Substitutions in a minibinder against a lipoyl-binding domain-containing protein

The target was a bacterial lipoyl-binding domain-containing protein.

Target sequence: MAVELVMPKLGLTMEEGSVVRWLKNEGDRIEKGEPILVVETEKVEYEVESPATGVVKQVIGQVEQVFPVGGVLAIIEEG

Starting binder sequence: LEIMIRSMRRFKRRYRQFLRGGDPEPMLRLISFKKKKLVRFYEDDPEHREIYLEMYEEVLRIEREVLREIARRLQ

A model of the two together, with the target as the first chain:
Amino acid sequence: MAVELVMPKLGLTMEEGSVVRWLKNEGDRIEKGEPILVVETEKVEYEVESPATGVVKQVIGQVEQVFPVGGVLAIIEEG
Amino acid sequence: LEIMIRSMRRFKRRYRQFLRGGDPEPMLRLISFKKKKLVRFYEDDPEHREIYLEMYEEVLRIEREVLREIARRLQ
Repeated sequence: MAVELVMPKLGLTMEEGSVVRWLKNEGDRIEKGEPILVVETEKVEYEVESPATGVVKQVIGQVEQVFPVGGVLAIIEEG
Repeated sequence: LEIMIRSMRRFKRRYRQFLRGGDPEPMLRLISFKKKKLVRFYEDDPEHREIYLEMYEEVLRIEREVLREIARRLQ
């Protein structure tokens, strides 16, 4: 089952963020709650946790690419 | 301050990649994002305002060069 990792809403006024770096690559296993990437907002850098346990199927967000809240950053194949 | 120093380092690296043929749209969105971030840091961290102003001037210089490069590609 494919699970979308999206740019999280990290503050009430946050509308977008940028990818700082990935902590996992395509093909890596990841556990729910494990940090998968670092994003930046207008105020902070934040470690985003995986929403699911499985394999990182696709990395969509590129470093220094800006995404709105809810924009898809990666696909995780649950299992 | 350190967050913004690292952010500017990444920004300059991305700009150099853009000069080698990257798409203008993502680069322009990134410029807009960095401007907003610098304004926020300037407002929220008065101790380092002079530094944020210098960074903002650098973003404006890069923006000008990006616009020139976009124009060059259309010729």

Every structure and binding effect described here was predicted by computation, and none was measured.

1. The first candidate, with binder substitutions Leu30→His and Arg40→Trp, was expected to form a much weaker complex than the starting design. Both positions lay on helix 2, where Leu30 had rested against target Glu64 and Val66, and Arg40 against the similarly charged target Lys43. The candidate could not be placed reliably on the target, and the effects of a polar histidine and a bulky tryptophan could not be separated. The starting design remained the current lead.

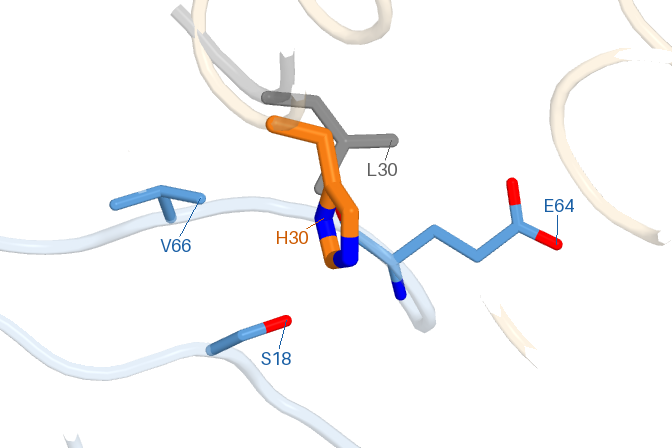
Leu30→His near target Ser18, Glu64 and Val66, with the old side chain in gray, the new one in orange and target residues in blue. Dashes in these pictures mark polar contacts in a single prediction; the description keeps to bonds found in a majority of the models.

2. The Phe33→Pro candidate was compared with the current lead, and its predicted binding was judged far worse. From helix 2, Phe33 had covered target Glu16, Gly17, Ser18, Glu40, Thr41 and Val66, a patch made mostly of strand residues. With proline, no dependable complex emerged. Losing the broad aromatic ring probably mattered, and proline may also have distorted the helix.

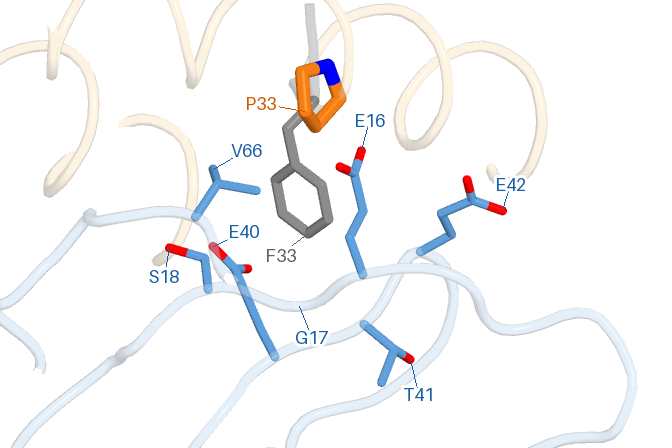
Phe33→Pro laid onto the earlier design's pose, with target Glu16, Gly17, Ser18, Glu40, Thr41 and Val66.

3. With Leu30→Phe and Phe33→His, modelled engagement with the target faded sharply. The original residues sat a turn apart on helix 2 and shared contact with target Val66. Enlarging one while making the other smaller and more polar may have spoiled their joint fit, but the candidate's placement was too uncertain to show how. Neither substitution was kept.

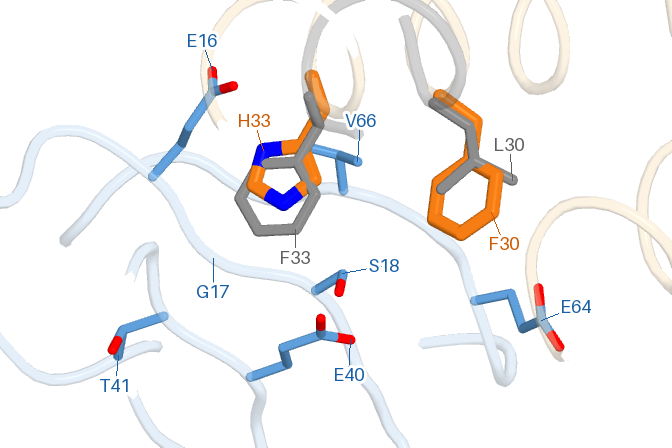
Leu30→Phe and Phe33→His beside target Glu16, Gly17, Ser18, Glu40, Thr41, Glu64 and Val66.

4. The candidate carrying Ile3→Met and Ile70→Val was predicted to bind the target better. On helix 1, Ile3 had only grazed target Lys43 and Glu45, whereas methionine settled against target Val44 and Glu45. Its longer, unbranched side chain plausibly reached a surface that isoleucine could not. Position 70, on helix 3, had no lasting target contact in either form. The contacts pointed to Met3, although the pairing did not isolate it, and both substitutions passed into the current lead.

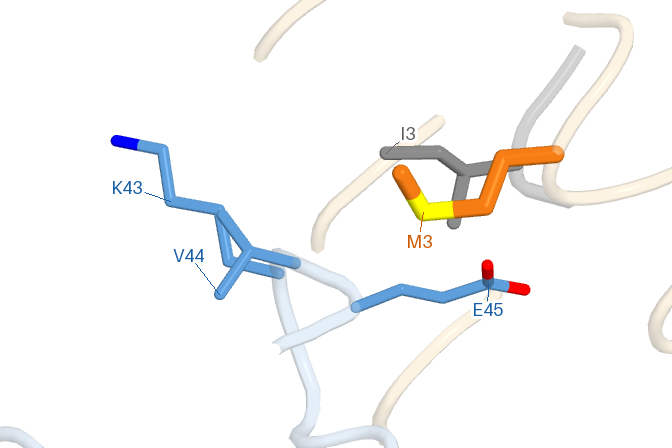
Ile3→Met beside target Lys43, Val44 and Glu45.

5. With Arg14→Gly and Phe41→Leu, computed binding came out far weaker than for the current lead. Arg14 on helix 1 had leaned on target Glu64, and Phe41 on helix 2 on target Lys43. Neither replacement held a steady contact, and the backbone hydrogen bond between binder Phe11 and target Glu64 also disappeared. Shorter reach at either site could have been responsible, as could a loosening of helix 1 by glycine. The pair was dropped.

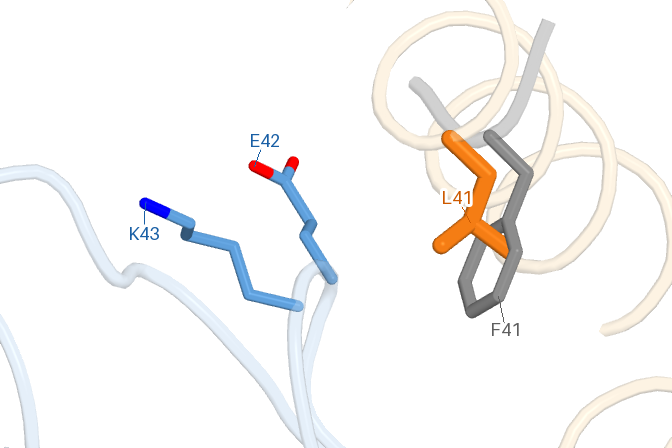
Phe41→Leu beside target Glu42 and Lys43.

6. On assessment, the Lys37→Asn candidate was predicted to underperform the current lead by a wide margin. Lys37 on helix 2 had lain along target Glu40 and Glu42, forming a salt bridge with the former and a hydrogen bond to the backbone of target Thr41. The candidate had no trustworthy bound arrangement. Asparagine, short and neutral, probably supplied neither the reach nor the charge that this acidic site favored.

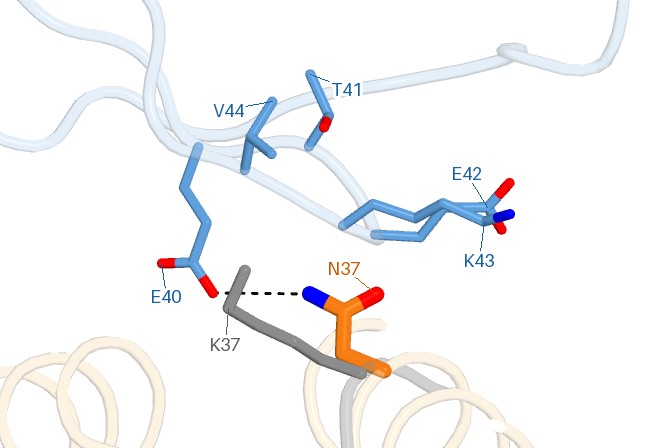
Lys37→Asn beside target Glu40, Thr41, Glu42, Lys43 and Val44.

7. Together, Tyr15→Lys and Leu38→Val were expected to strengthen the complex. Neither position 15 on helix 1 nor position 38 on helix 2 touched the target consistently, before or after, so the contacts did not explain the gain. Extra positive charge near an acidic target, or altered packing between the binder's helices, remained possibilities. Both substitutions were carried forward in the current lead.

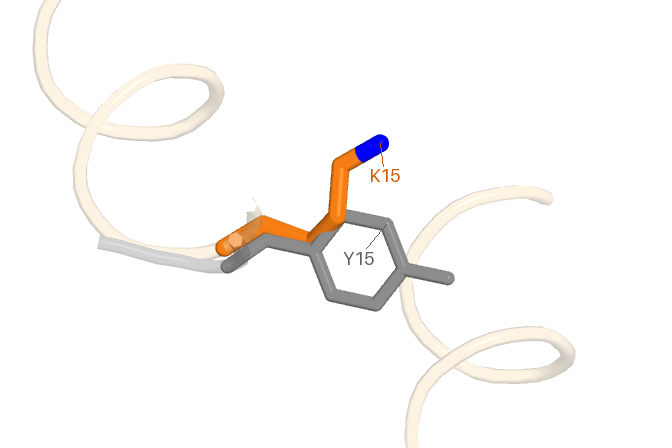
Tyr15→Lys, with no target residue close enough to be drawn.

8. The candidate with Met3→Val and Arg40→Pro was set against the current lead, and its modelled binding was judged much worse. Valine gave up methionine's packing against target Val44 and Glu45 and merely brushed the latter. Arg40 had by then been in contact with target Glu42 and Lys43; proline retained only Lys43, and binder Lys36 also lost touch with target Glu42. A short side chain at position 3 and a proline within helix 2 were both plausible causes, and neither was kept.

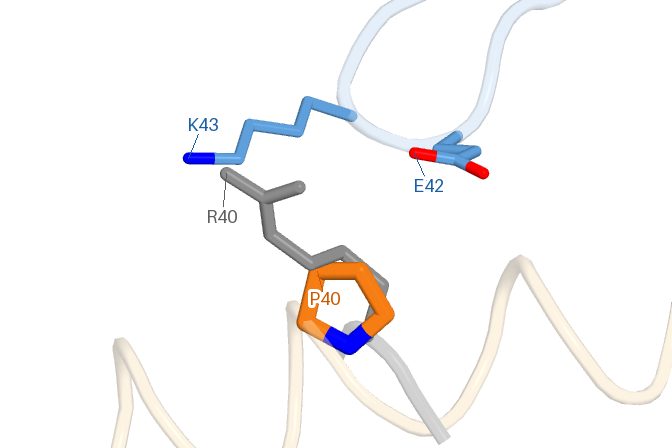
Arg40→Pro beside target Glu42 and Lys43.

9. The candidate combining Met3→Ile and Lys15→Tyr was predicted to bind the target worse. Both substitutions restored starting residues. Isoleucine scarcely reached target Glu45 and lost methionine's contact with target Val44, while position 15 still made no regular contact. This agreed with a need for reach at position 3, though the loss of lysine's charge might also have contributed. The current lead kept Met3 and Lys15.

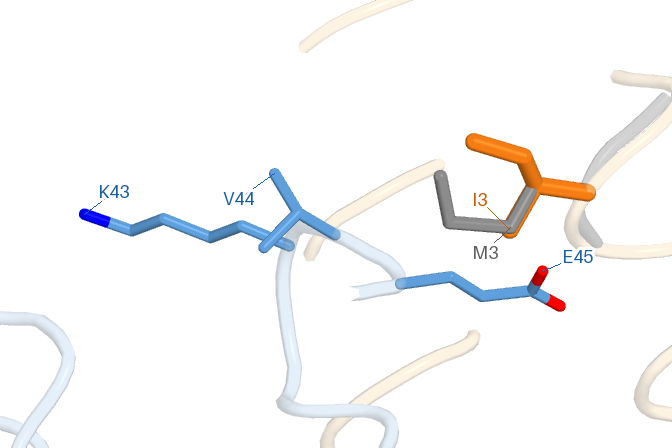
Met3→Ile beside target Lys43, Val44 and Glu45.

10. The Arg40→Val candidate's predicted engagement with the target intensified. Valine kept arginine's packing against the target's loop residues Glu42 and Lys43, without holding a positive charge next to that lysine. Relief of this repulsion was the likely benefit, and it apparently outweighed the loss of contact between binder Lys36 and target Glu42. Tryptophan and proline had also removed the charge, but with very different shapes and alongside other substitutions. Val40 joined the current lead.

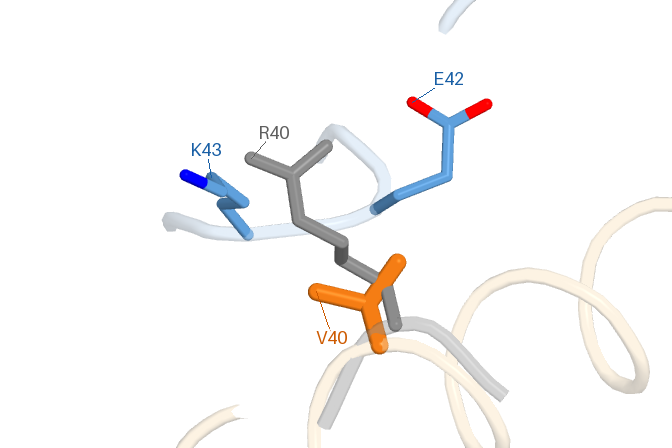
Arg40→Val beside target Glu42 and Lys43.

11. With Met3→Ile and Gln17→Asn, computed binding came out much weaker than for the current lead. Isoleucine only skimmed target Lys43, Val44 and Glu45, and position 17 on helix 1 had no persistent contact as either residue. Elsewhere, binder Lys37 gained a hydrogen bond to the backbone of target Glu42, but target Glu64 lost its backbone hydrogen bond with binder Phe11 and its packing with binder Leu30. This suggested a shift across the interface, attributable to neither substitution alone. Both were discarded.

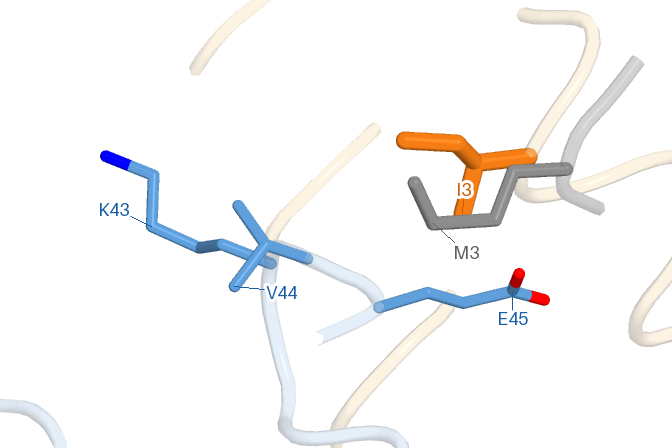
Met3→Ile with target Lys43, Val44 and Glu45 nearby.

12. Assessed with Ser7→Arg and Phe33→Asn, the binder fell far short of the current lead in predicted binding. Ser7 on helix 1 had donated or accepted a hydrogen bond at target Glu40, which also belonged to the patch beneath binder Phe33. No reliable placement was found. Arginine may have been too large for the serine site despite its complementary charge, and asparagine too small and polar to replace the ring.

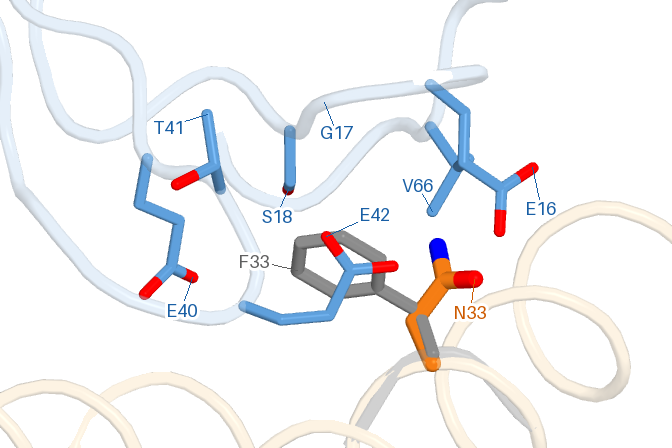
Phe33→Asn laid onto the earlier design's pose, with target Glu16, Gly17, Ser18, Glu40, Thr41 and Val66.

13. Leu30→Tyr was expected to weaken the complex greatly. Tyrosine still touched target Glu64 but lost leucine's contact with target Val66. That glutamate gained a salt bridge with binder Arg13, while losing its bridges with binder Arg10 and Lys34 and its backbone hydrogen bond with binder Phe11. The larger ring seemed to disturb the surrounding polar network at a cost that the new pairing did not repay, and Leu30 stayed.

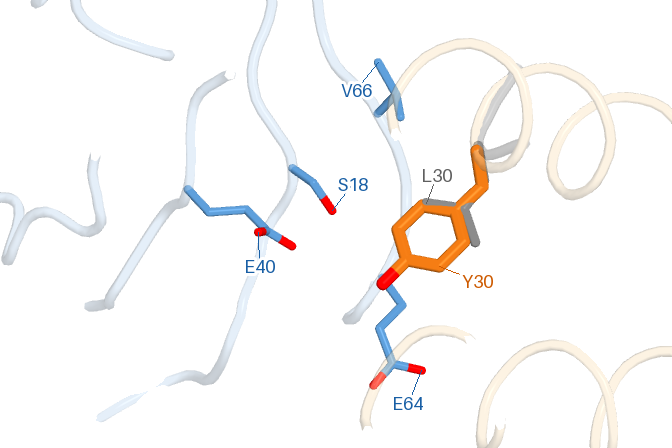
Leu30→Tyr beside target Ser18, Glu40, Glu64 and Val66.

14. The Arg29→Trp candidate was weighed against the current lead, and its predicted binding was judged far worse. Arg29 on helix 2 had made only glancing contact with target Val66, and the tryptophan candidate yielded no credible complex. So slight a contact did not explain the size of the loss. Removing a positive charge near an acidic surface, or adding bulk at the rim of the interface, may have played a part.

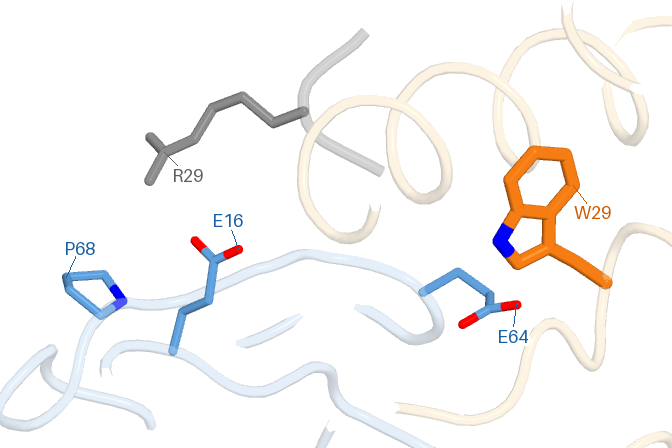
Arg29→Trp laid onto the earlier design's pose, with target Glu16, Glu64 and Pro68.

15. The Lys34→Gln candidate's modelled engagement with the target fell steeply. From helix 2, Lys34 had formed salt bridges with target Glu40 and Glu64; with glutamine, the binder's position became uncertain. Glutamine can form hydrogen bonds but carries no charge, so this single substitution suggested that a positive group was needed between those carboxylates. Lys34 was retained.

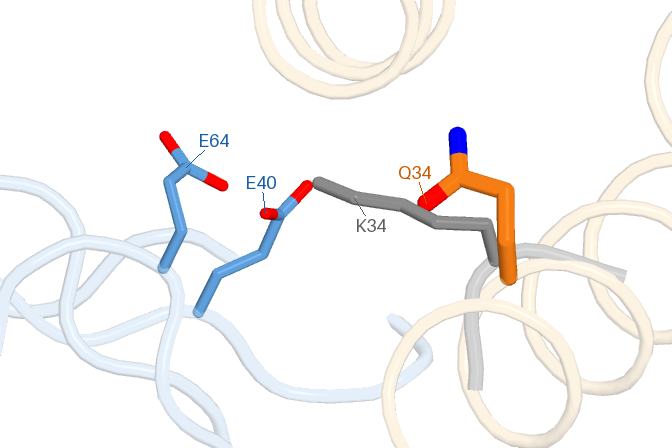
Lys34→Gln beside target Glu40 and Glu64.

16. The Leu30→Phe candidate was predicted to bind the target far worse. Leucine had fitted against target Glu64 and Val66, whereas phenylalanine left the complex poorly defined. Binder Phe33 was intact this time, so the substitution at position 30 was sufficient for the loss. Taken with the tyrosine result, this implied that the site required leucine's size and shape as well as a nonpolar surface.

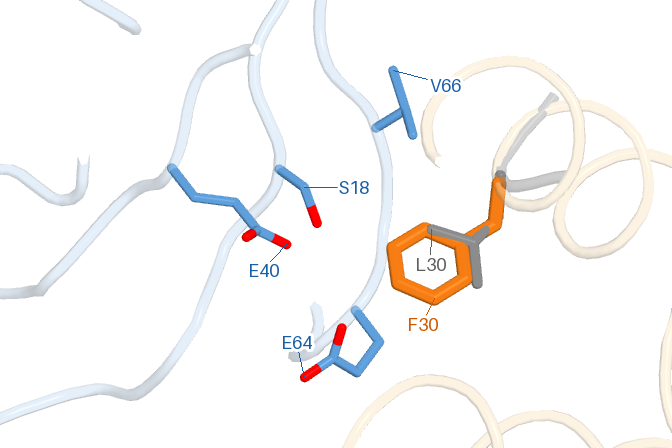
Leu30→Phe beside target Ser18, Glu40, Glu64 and Val66.

17. With Arg10→Lys and Leu30→Asp, computed binding came out far weaker than for the current lead. Arg10 on helix 1 had rested against target Val20 and Glu64 and formed salt bridges with target Glu40, Glu45 and Glu64. The candidate could not be positioned with confidence. Lysine kept the charge but lacked the broad guanidinium group suited to spanning carboxylates, while aspartate brought a negative charge to a site beside target Glu64. Either could have caused the loss.

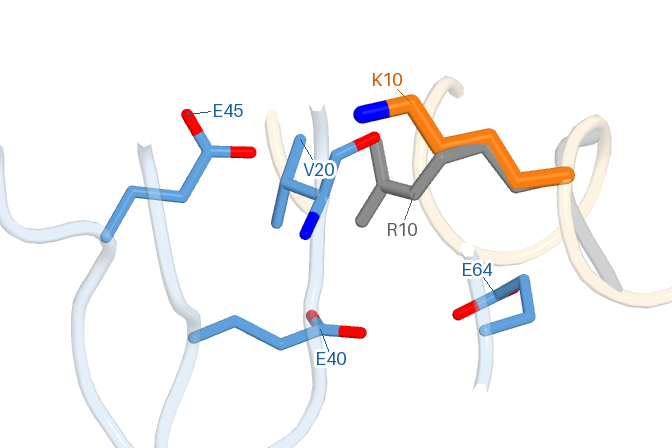
Arg10→Lys laid onto the earlier design's pose, with target Val20, Glu40, Glu45 and Glu64.

18. When Met3→Leu and Arg10→Lys were assessed, the binder was predicted to underperform the current lead severely. No dependable structure showed what became of Met3's packing or Arg10's salt bridges. A second loss involving lysine, now with binder Leu30 intact, hinted that charge alone was insufficient at position 10. However, branched leucine might also have fitted target Val44 and Glu45 poorly, so the cause remained unresolved.

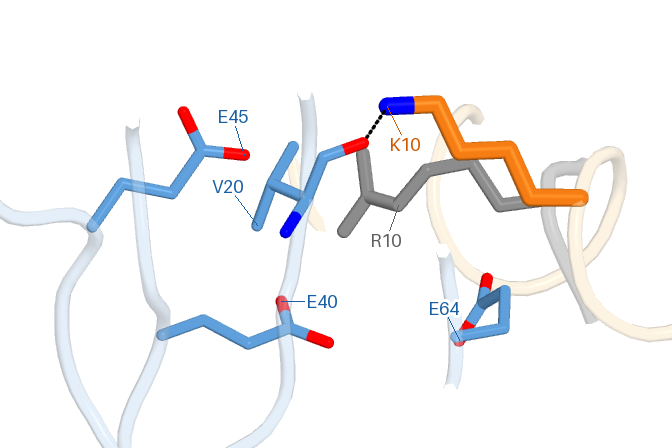
Arg10→Lys beside target Val20, Glu40, Glu45 and Glu64.

19. Phe11→Tyr with Leu30→Asp was expected to leave the complex much weaker. Phe11 on helix 1 had shared a backbone hydrogen bond with target Glu64, and Leu30 had touched that residue and target Val66. The candidate's bound arrangement was unreliable. Aspartate plausibly sacrificed nonpolar contact and repelled the glutamate, while any effect of tyrosine's added hydroxyl could not be separated out. The current lead was unchanged.

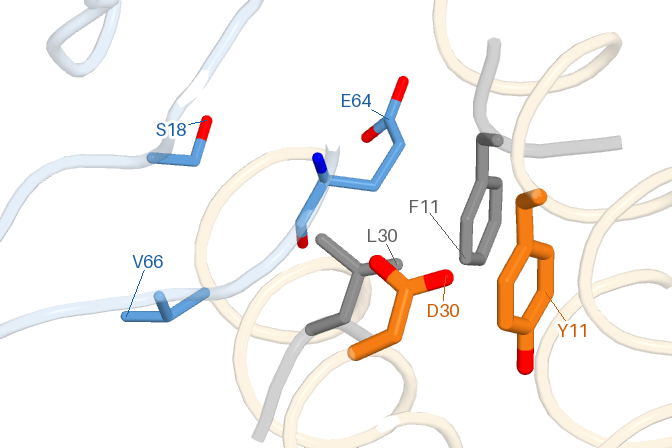
Leu30→Asp and Phe11→Tyr beside target Ser18, Glu64 and Val66.

The best design overall was candidate 10, which carried Ile3→Met, Tyr15→Lys, Leu38→Val, Arg40→Val and Ile70→Val. It was predicted to bind far better than the starting design. Its confidently modelled interface also included a salt bridge between binder Asp44 and target Lys43.

Final binder sequence: LEMMIRSMRRFKRRKRQFLRGGDPEPMLRLISFKKKKVVVFYEDDPEHREIYLEMYEEVLRIEREVLREVARRLQ

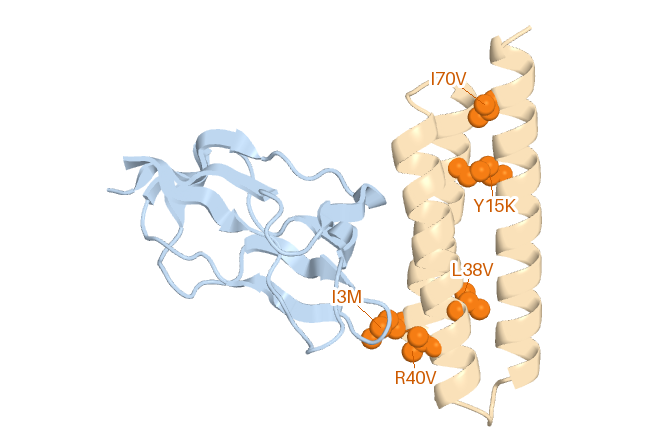
The whole final complex, with the target in pale blue, the binder in pale orange and side chains that differ from the start as orange spheres.

The predictions favored a binder that met the target's acidic strands with long, positively charged side chains. Binder Arg10, Lys34 and Lys37 formed the central salt bridges around target Glu40, Glu45 and Glu64, and replacing either lysine with a neutral amide was enough for a large predicted loss. In support, binder Arg6 paired with target Glu45, binder Lys36 with target Glu16, and binder Ser7 with target Glu40, while binder Phe11 and Arg14 contacted target Glu64.

Among these charges, the predictions favored closely fitted nonpolar residues: phenylalanine at binder position 33 over the patch around target Gly17, leucine at 30 against target Glu64 and Val66, and probably unbranched methionine at 3 reaching target Val44 and Glu45. Near target Lys43 the charge preference changed, and the best design offered neutral Val40 and Phe41 with acidic Asp44.

The clearest things to avoid in the binder were aromatic rings at position 30, tryptophan at 29, proline at 33, loss of charge at 34 or 37, and arginine at 40. Evidence from paired substitutions, and therefore less certain, also weighed against branched residues at 3, lysine at 10, polar residues at 30 or 33, proline or tryptophan at 40, and shorter side chains at 14 and 41.